# Mutations in a nanobody against a glutaredoxin family protein

The target was a glutaredoxin family protein from an Actinomycetes bacterium.

Target sequence: MPEQIQLTLVVRQGCHLCEVAEGNLARVLGRFSEEYPDTGYEVELAEIDSSPEFQKYTDEIPVLLINGKQVAFWRIDEDRVFEQLRILV

Starting nanobody sequence: QVQLVESGGGVVQTGDSLMLSCTVSGHTFSTYAAGWFRQTPRKQREFVAAIGSSGRVMIYGNSVKGRFTVSRDNAKNMVYLRMNSLKPEDTAVYFCAVGKSILLMYLNPNYADYWGQGTQVTVSS

Backbone model:
């Protein structure tokens, strides 16, 4: 069985780039769900100051992980992330 | 506590424009993302639009993209929804909401922290 896609966006409260990244990811996921309605995913928004396991990313916030692998940081390229998700269909 | 009050709803005709307003009482509106949802007679609550706390990031539902514009005025604690080119299928009760994350509100309405009571918009054919 194919594994469900796991997305984690690592953020910090009050971070302007993080809010932009949230918008980017929302738009990518909207596009992805429309094109691949049968492919499931889960999204976690991880606050770094309460997430010890993500402390190594502190200078790269926001960070997007797909299936535990860092695929983007600081600025989220929507087309590139969409392609990363499409490959996992 | 945080209270949200929508206004500006009413009966309009196909093709008309309408602007909804939401007054957000409370001490920390500027730290919240804000958004608009609507509920149709089918009783499915649909994401319409959301705006980040700074007012610089906006997300729109596919059915309203290009026709609706969300905005905010943090000095006045206001959220707005400008609806252009209205269609009968836009008929719904429109709810204002605020939450900590624009992404989470987009993904699931249950992530909104506070809701208004709603305002009816009816678009005649």
């Amino acid at each position: 069985m194919p594994e469900q896609i796991q997305l984690t966006l690592v953020v910090r409260q009050g971070c302007h780039l993080c809010e932009v990244a949230e918008g980017n990811l929302a738009r990518v996921l909207g596009r992805f769900s429309e094109e691949y309605p049968d492919t499931g995913y889960e999204v976690e928004l991880a606050e770094i100051d309460s997430s010890p396991e993500f402390q190594k990313y502190t200078d790269e916030i926001p960070v997007l992980l797909i299936n535990g692998k860092q695929v983007a940081f600081w600025r989220i390229d929507e087309d590139r992330v969409f392609e990363q998700l499409r490959i996992l269909v | 506590q945080v209270q949200l009050v929508e206004s500006g709803g009413g009966v309009v005709q196909t093709g008309d424009s309408l602007m909804l307003s939401c007054t957000v009482s409370g001490h920390t509106f500027s730290t919240y993302a804000a958004g608009w949802f609507r509920q149709t007679p089918r009783k499915q609550r649909e994401f319409v639009a959301a705006i980040g706390s700074s007012g610089r990031v906006m997300i729109y539902g596919n059915s309203v993209k290009g026709r609706f514009t969300v905005s905010r005025d943090n000095a006045k604690n206001m959220v707005y929804l400008r609806m252009n080119s209205l269609k009968p299928e836009d008929t719904a009760v429109y709810f204002c909401a605020v939450g900590k994350s624009i992404l989470l509100m987009y993904l699931n309405p249950n992530y909104a922290d506070y809701w208004g009571q709603g305002t009816q918009v009816t678009v005649s054919s």

The structures and binding effects described here were predicted rather than measured, and may be mistaken.

Design 1. In the Gly52Gln/Ser54Asp variant, predicted binding was far weaker than in the parent sequence, at this point the starting nanobody. Both positions lay in the CDR2 loop, beside the target's Glu19. Gln52 packed against this glutamate, which glycine had only grazed, but Asp54 replaced a hydrogen bond to it with a nearby negative charge. The binder's Ser53 and Ile102 also lost backbone hydrogen bonds to the target. Repulsion, crowding or both may have been responsible.

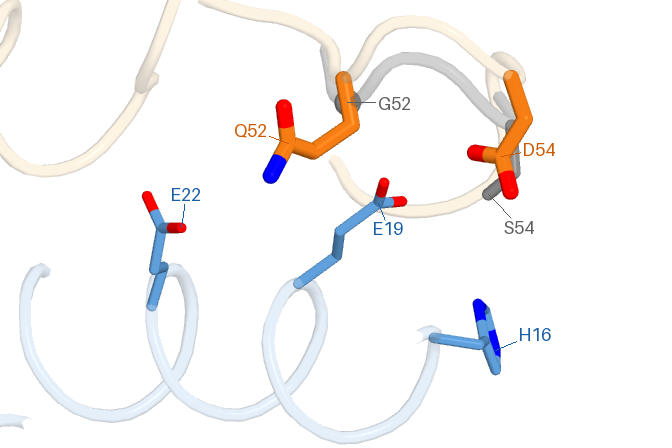
Gly52Gln/Ser54Asp, with old side chains in gray, new ones in orange, and target residues His16, Glu19 and Glu22 in blue. Dashes in these pictures mark polar contacts in a single prediction; some don't hold up in repeat predictions, and the text doesn't count them.

Design 2. With Val57Ile/Ile102Leu, the binder was predicted to hold the target more loosely. In CDR2, Ile57 rested against the target's Glu19 and Val20, as valine had. In CDR3, Leu102 kept the backbone hydrogen bond to the target's Glu22 but stopped packing against it. Isoleucine branches closer to the backbone and may have fitted better there, although neither mutation was tested alone.

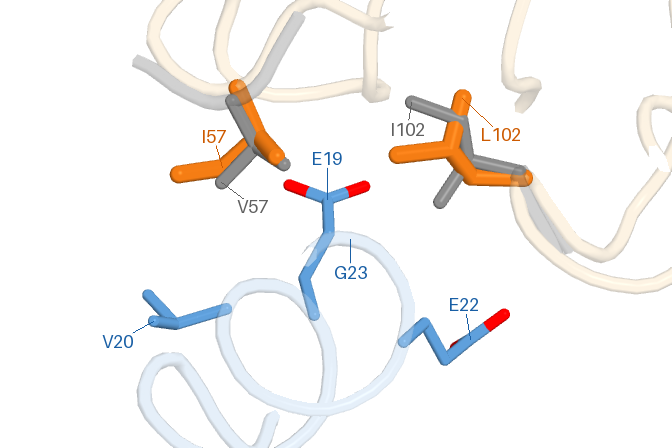
Val57Ile/Ile102Leu with target residues Glu19, Val20, Glu22 and Gly23.

Design 3. The binder was altered by Tyr106Asp, and its modelled grip on the target loosened. This CDR3 tyrosine had lain against the target's Ala26 and hydrogen-bonded to the backbone of Gly30, whereas aspartate hardly reached Ala26. A short, charged side chain was probably a poor cover for this nonpolar stretch of helix.

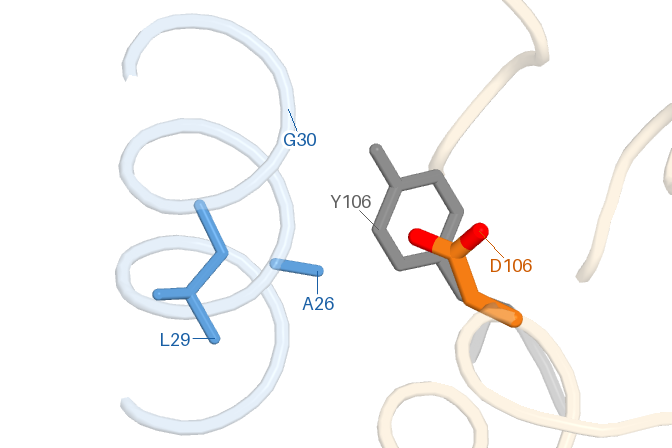
Tyr106Asp with target residues Ala26, Leu29 and Gly30.

Design 4. In the Gly52Lys variant, computed binding was much weaker than in the parent sequence. Glycine had sat just within reach of the target's Glu19, so a positive charge might have seemed a natural partner. The variant could not be placed reliably on the target, however, leaving no contacts to interpret. Together with design 1, this suggested little room at position 52.

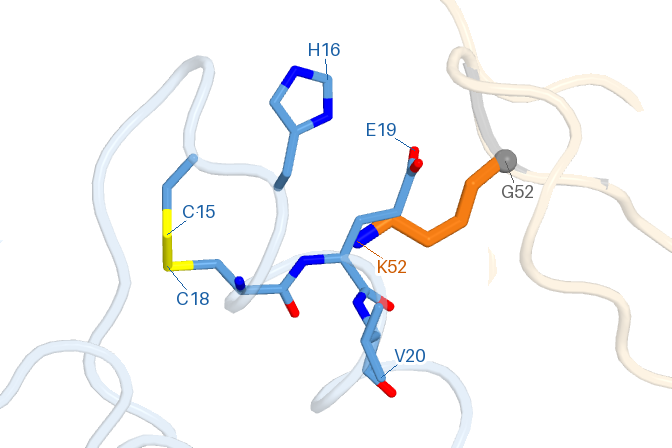
Gly52Lys laid onto the parent sequence's pose, with target residues Cys15, His16, Cys18, Glu19 and Val20.

Design 5. As for Ile59Leu/Tyr106Arg, this binder was expected to bind more loosely. Leu59 in CDR2 kept isoleucine's contacts with the target's Gly23 and Ala26 and added Arg27, while the binder's Leu107 reached the target's Leu29. Arg106, though, only brushed the target's Ala26 and Gly30, giving up tyrosine's packing and hydrogen bond. Losing the ring may have outweighed the added contacts.

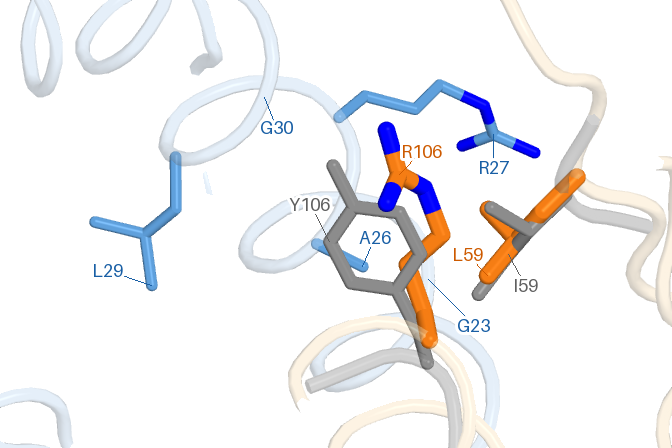
Ile59Leu/Tyr106Arg with target residues Gly23, Ala26, Arg27, Leu29 and Gly30.

Design 6. The binder received Ile102Leu/Leu107Gln, which greatly loosened its predicted grip. Leu102 again lost its packing against the target's Glu22. Gln107 in CDR3 preserved leucine's contact with the target's Val43 and hydrogen-bonded to nearby Tyr41, and the binder's Leu103 also reached Val43. A polar amide pays a price for leaving water, which the new bond may not have repaid.

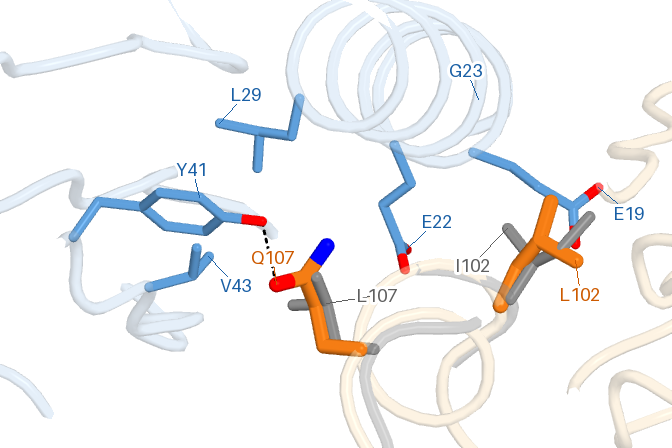
Ile102Leu/Leu107Gln with target residues including Glu22, Tyr41 and Val43.

Design 7. In the Ile59Val/Lys100Arg variant, predicted binding was stronger, and this became the parent sequence. The smaller Val59 still sat against the target's Gly23 and Ala26. At position 100 in CDR3, neither lysine nor arginine made lasting contact with the target. The contacts therefore did not explain the gain or show which mutation supplied it.

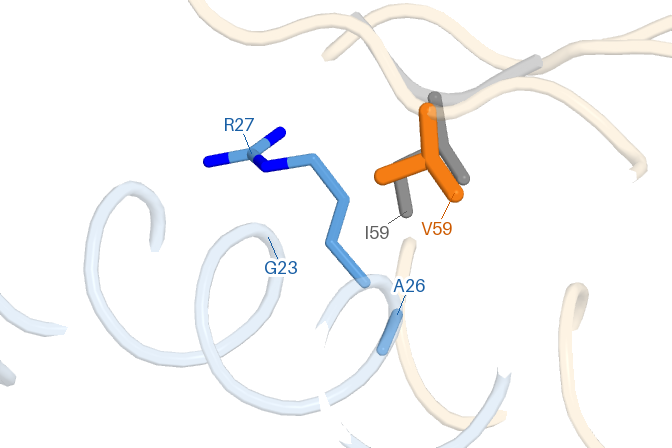
Ile59Val with target residues Gly23, Ala26 and Arg27.

Design 8. With Ser53Arg/Tyr106Phe, the binder was modelled as binding more tightly, and both mutations were carried forward. Arg53 in CDR2 kept the backbone hydrogen bond to the target's Glu19 and replaced serine's side-chain hydrogen bond with a salt bridge. Phe106 lacked the hydroxyl that had bonded to the target's Gly30, but its ring still covered Ala26. The charge pairing may have helped, and the hydroxyl seemed dispensable, but their effects were not separated.

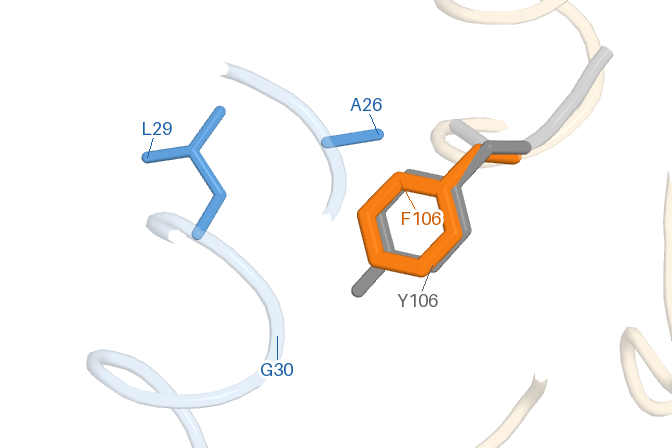
Tyr106Phe with target residues Ala26, Leu29 and Gly30.

Design 9. The binder was changed by Arg100Thr/Leu107Arg, and its computed grip loosened sharply. Position 100 still had no stable partner on the target. Arg107 left the target's Val43 to pack against Tyr41, bond to its backbone and form a salt bridge with Glu42. Despite further gains by the binder's Ser54 and Leu103, Arg53 lost its salt bridge and Ile102 lost its hold on the target's Glu22. The new polar contacts may have come at the expense of the fit along the helix.

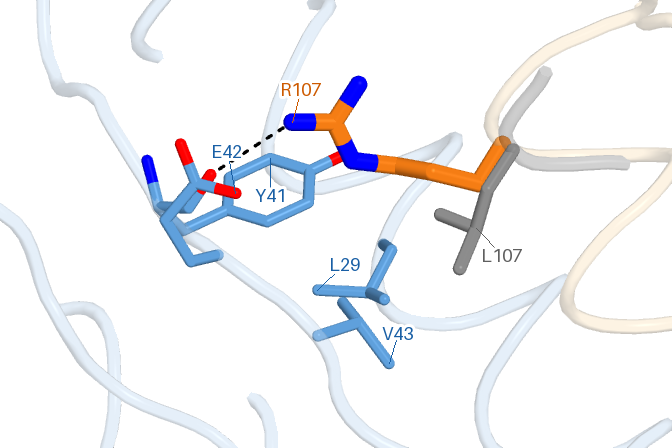
Leu107Arg with target residues Leu29, Tyr41, Glu42 and Val43.

Design 10. In the Val57Asn/Leu103Lys variant, modelled binding was far weaker than in the parent sequence. Leu103 in CDR3 had nestled among the target's Glu22, Leu25 and Ala26, with a backbone hydrogen bond to Glu22; lysine made no persistent contact. The binder adopted a different pose, with position 57 moving from the target's Glu19 and Val20 to Tyr41. The cost of burying a charge could have disfavored the original arrangement.

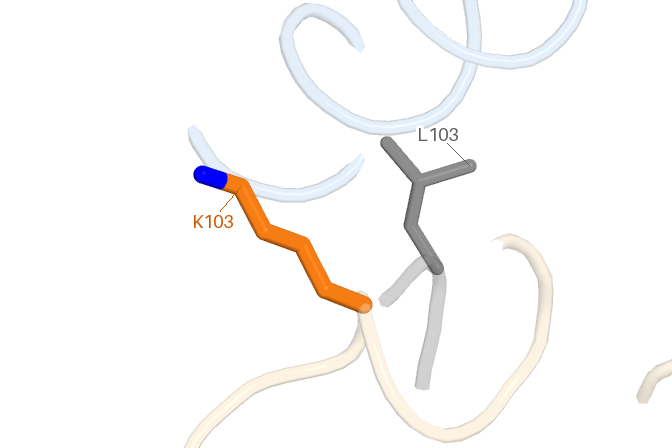
Leu103Lys, with the previous binder laid onto the variant's pose and no target residue near enough to draw.

Design 11. As for Val59Ile, the binder was predicted to bind about as well as the parent sequence, so valine stayed. The restored isoleucine touched the target's Arg27 in addition to Gly23 and Ala26, without evident benefit. Either side chain appeared acceptable, a reason for caution in crediting design 7 to valine alone.

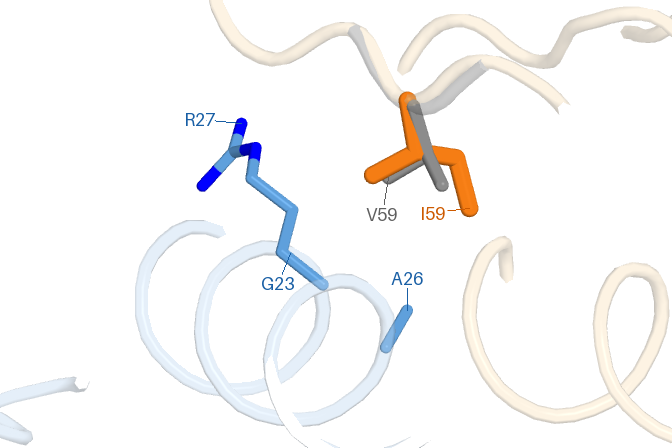
Val59Ile with target residues Gly23, Ala26 and Arg27.

Design 12. The binder was altered by Val57Leu/Leu103Phe, leaving its expected grip much looser. Val57 and Leu103 had both packed against the target helix, but no dependable pose emerged for the variant. Since both replacements were nonpolar and larger, size and shape probably mattered as well as hydrophobicity.

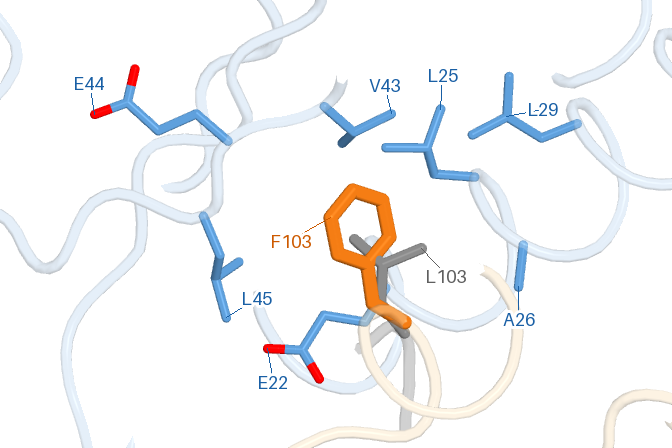
Leu103Phe with target residues including Glu22, Leu25, Ala26 and Val43.

Design 13. In the Arg56Asn/Leu103Arg variant, predicted binding was far weaker than in the parent sequence. Arg56 in CDR2 had hydrogen-bonded to the target's His16, and Leu103 had lain against the helix. The variant's placement was too uncertain to assign new contacts. As in design 10, a long, charged side chain at position 103 may have been unsuitable, though losing Arg56 could also have contributed.

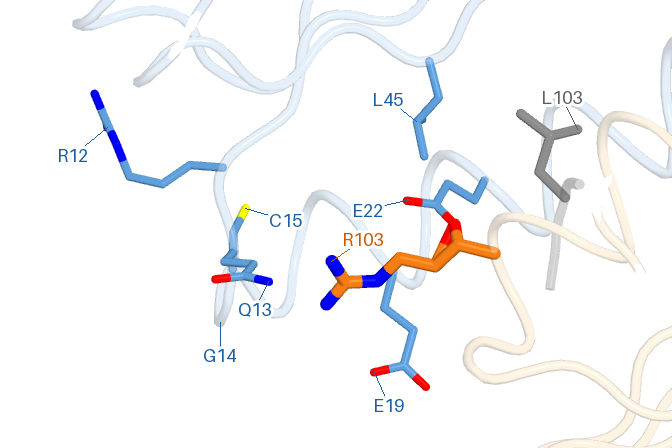
Leu103Arg with target residues including Cys15, Glu19, Glu22 and Leu45.

Design 14. With Met58Pro, the binder was computed to bind more tightly, and the mutation joined the parent sequence. Methionine and proline both made a backbone hydrogen bond to the target's Arg27, so the contacts offered no explanation. Proline restricts backbone motion and may have steadied CDR2 in a shape suited to the target.

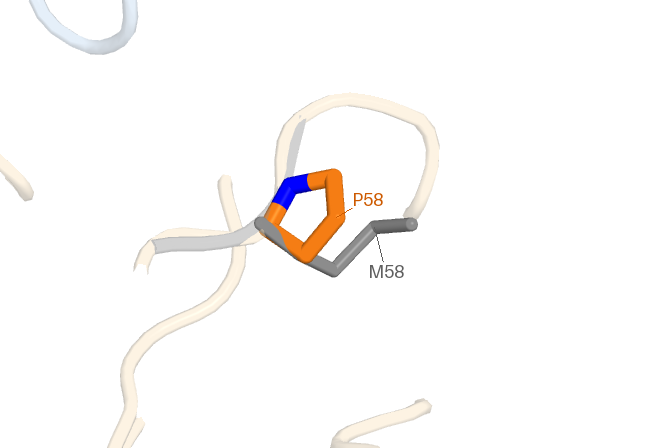
Met58Pro, with no target residue near enough to draw.

Design 15. The binder received Ser54Thr/Ile102Thr, which loosened its predicted grip. Position 54 only skimmed the target's Glu19 before and after. Thr102 gave up isoleucine's packing and backbone hydrogen bond with the target's Glu22, and the binder's Leu103 lost its backbone bond there too. Threonine branches like isoleucine but is smaller and polar, so nonpolar bulk may have helped seat the loop.

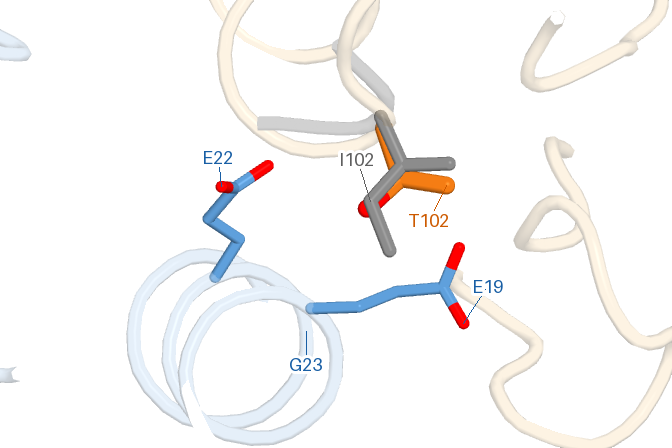
Ile102Thr with target residues Glu19, Glu22 and Gly23.

Design 16. In the Val57Thr/Leu103Met variant, modelled binding was much weaker than in the parent sequence. Thr57 still met the target's Glu19 but no longer packed against Val20, while Met103 kept all of leucine's contacts. These modest changes did not fully explain so large a drop. Added polarity at position 57 or flexibility at 103 might have contributed.

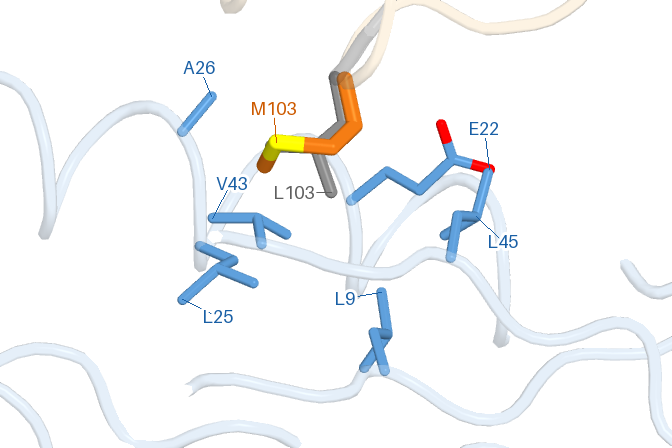
Leu103Met with target residues Leu9, Glu22, Leu25, Ala26, Val43 and Leu45.

The best overall was design 14, which carried Ser53Arg/Met58Pro/Ile59Val/Lys100Arg/Tyr106Phe. Its predicted binding was far stronger than that of the starting nanobody, and its interface was modelled with confidence.

Final sequence: QVQLVESGGGVVQTGDSLMLSCTVSGHTFSTYAAGWFRQTPRKQREFVAAIGRSGRVPVYGNSVKGRFTVSRDNAKNMVYLRMNSLKPEDTAVYFCAVGRSILLMFLNPNYADYWGQGTQVTVSS

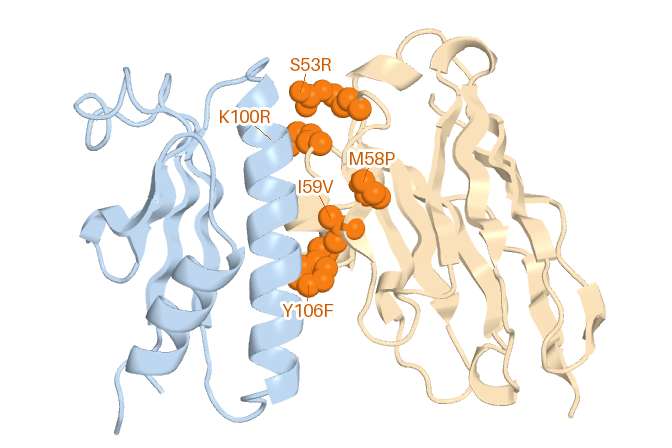
The final complex, with the target in pale blue, the binder in pale orange, and side chains differing from the start as orange spheres.

The predictions favored a binder that combined backbone hydrogen bonds with closely fitting nonpolar side chains along the target helix. In CDR3, Ser101 and the backbones of Ile102 and Leu103 bonded to the target's Glu22. Every replacement of Ile102, Leu103 or Leu107 fared worse, although always alongside another mutation. The binder's Leu104 and Leu107 covered the target's strand residues Leu45 and Val43, respectively. An aromatic ring suited position 106, where phenylalanine finally lay over the target's Ala26, Leu29 and Gly30.

In CDR2, the predictions favored glycine at 52, valine at 57, proline at 58, and valine or isoleucine at 59. Arg53 kept its backbone bond to the target's Glu19, though its salt bridge was absent from the final model. The framework's Asn62 extended the interface to the target's Gly30 and Glu34. The predictions argued against bulk at 52, negative charge beside the target's Glu19, and charged or strongly polar replacements at 102, 103, 106 and 107, even when these offered new contacts.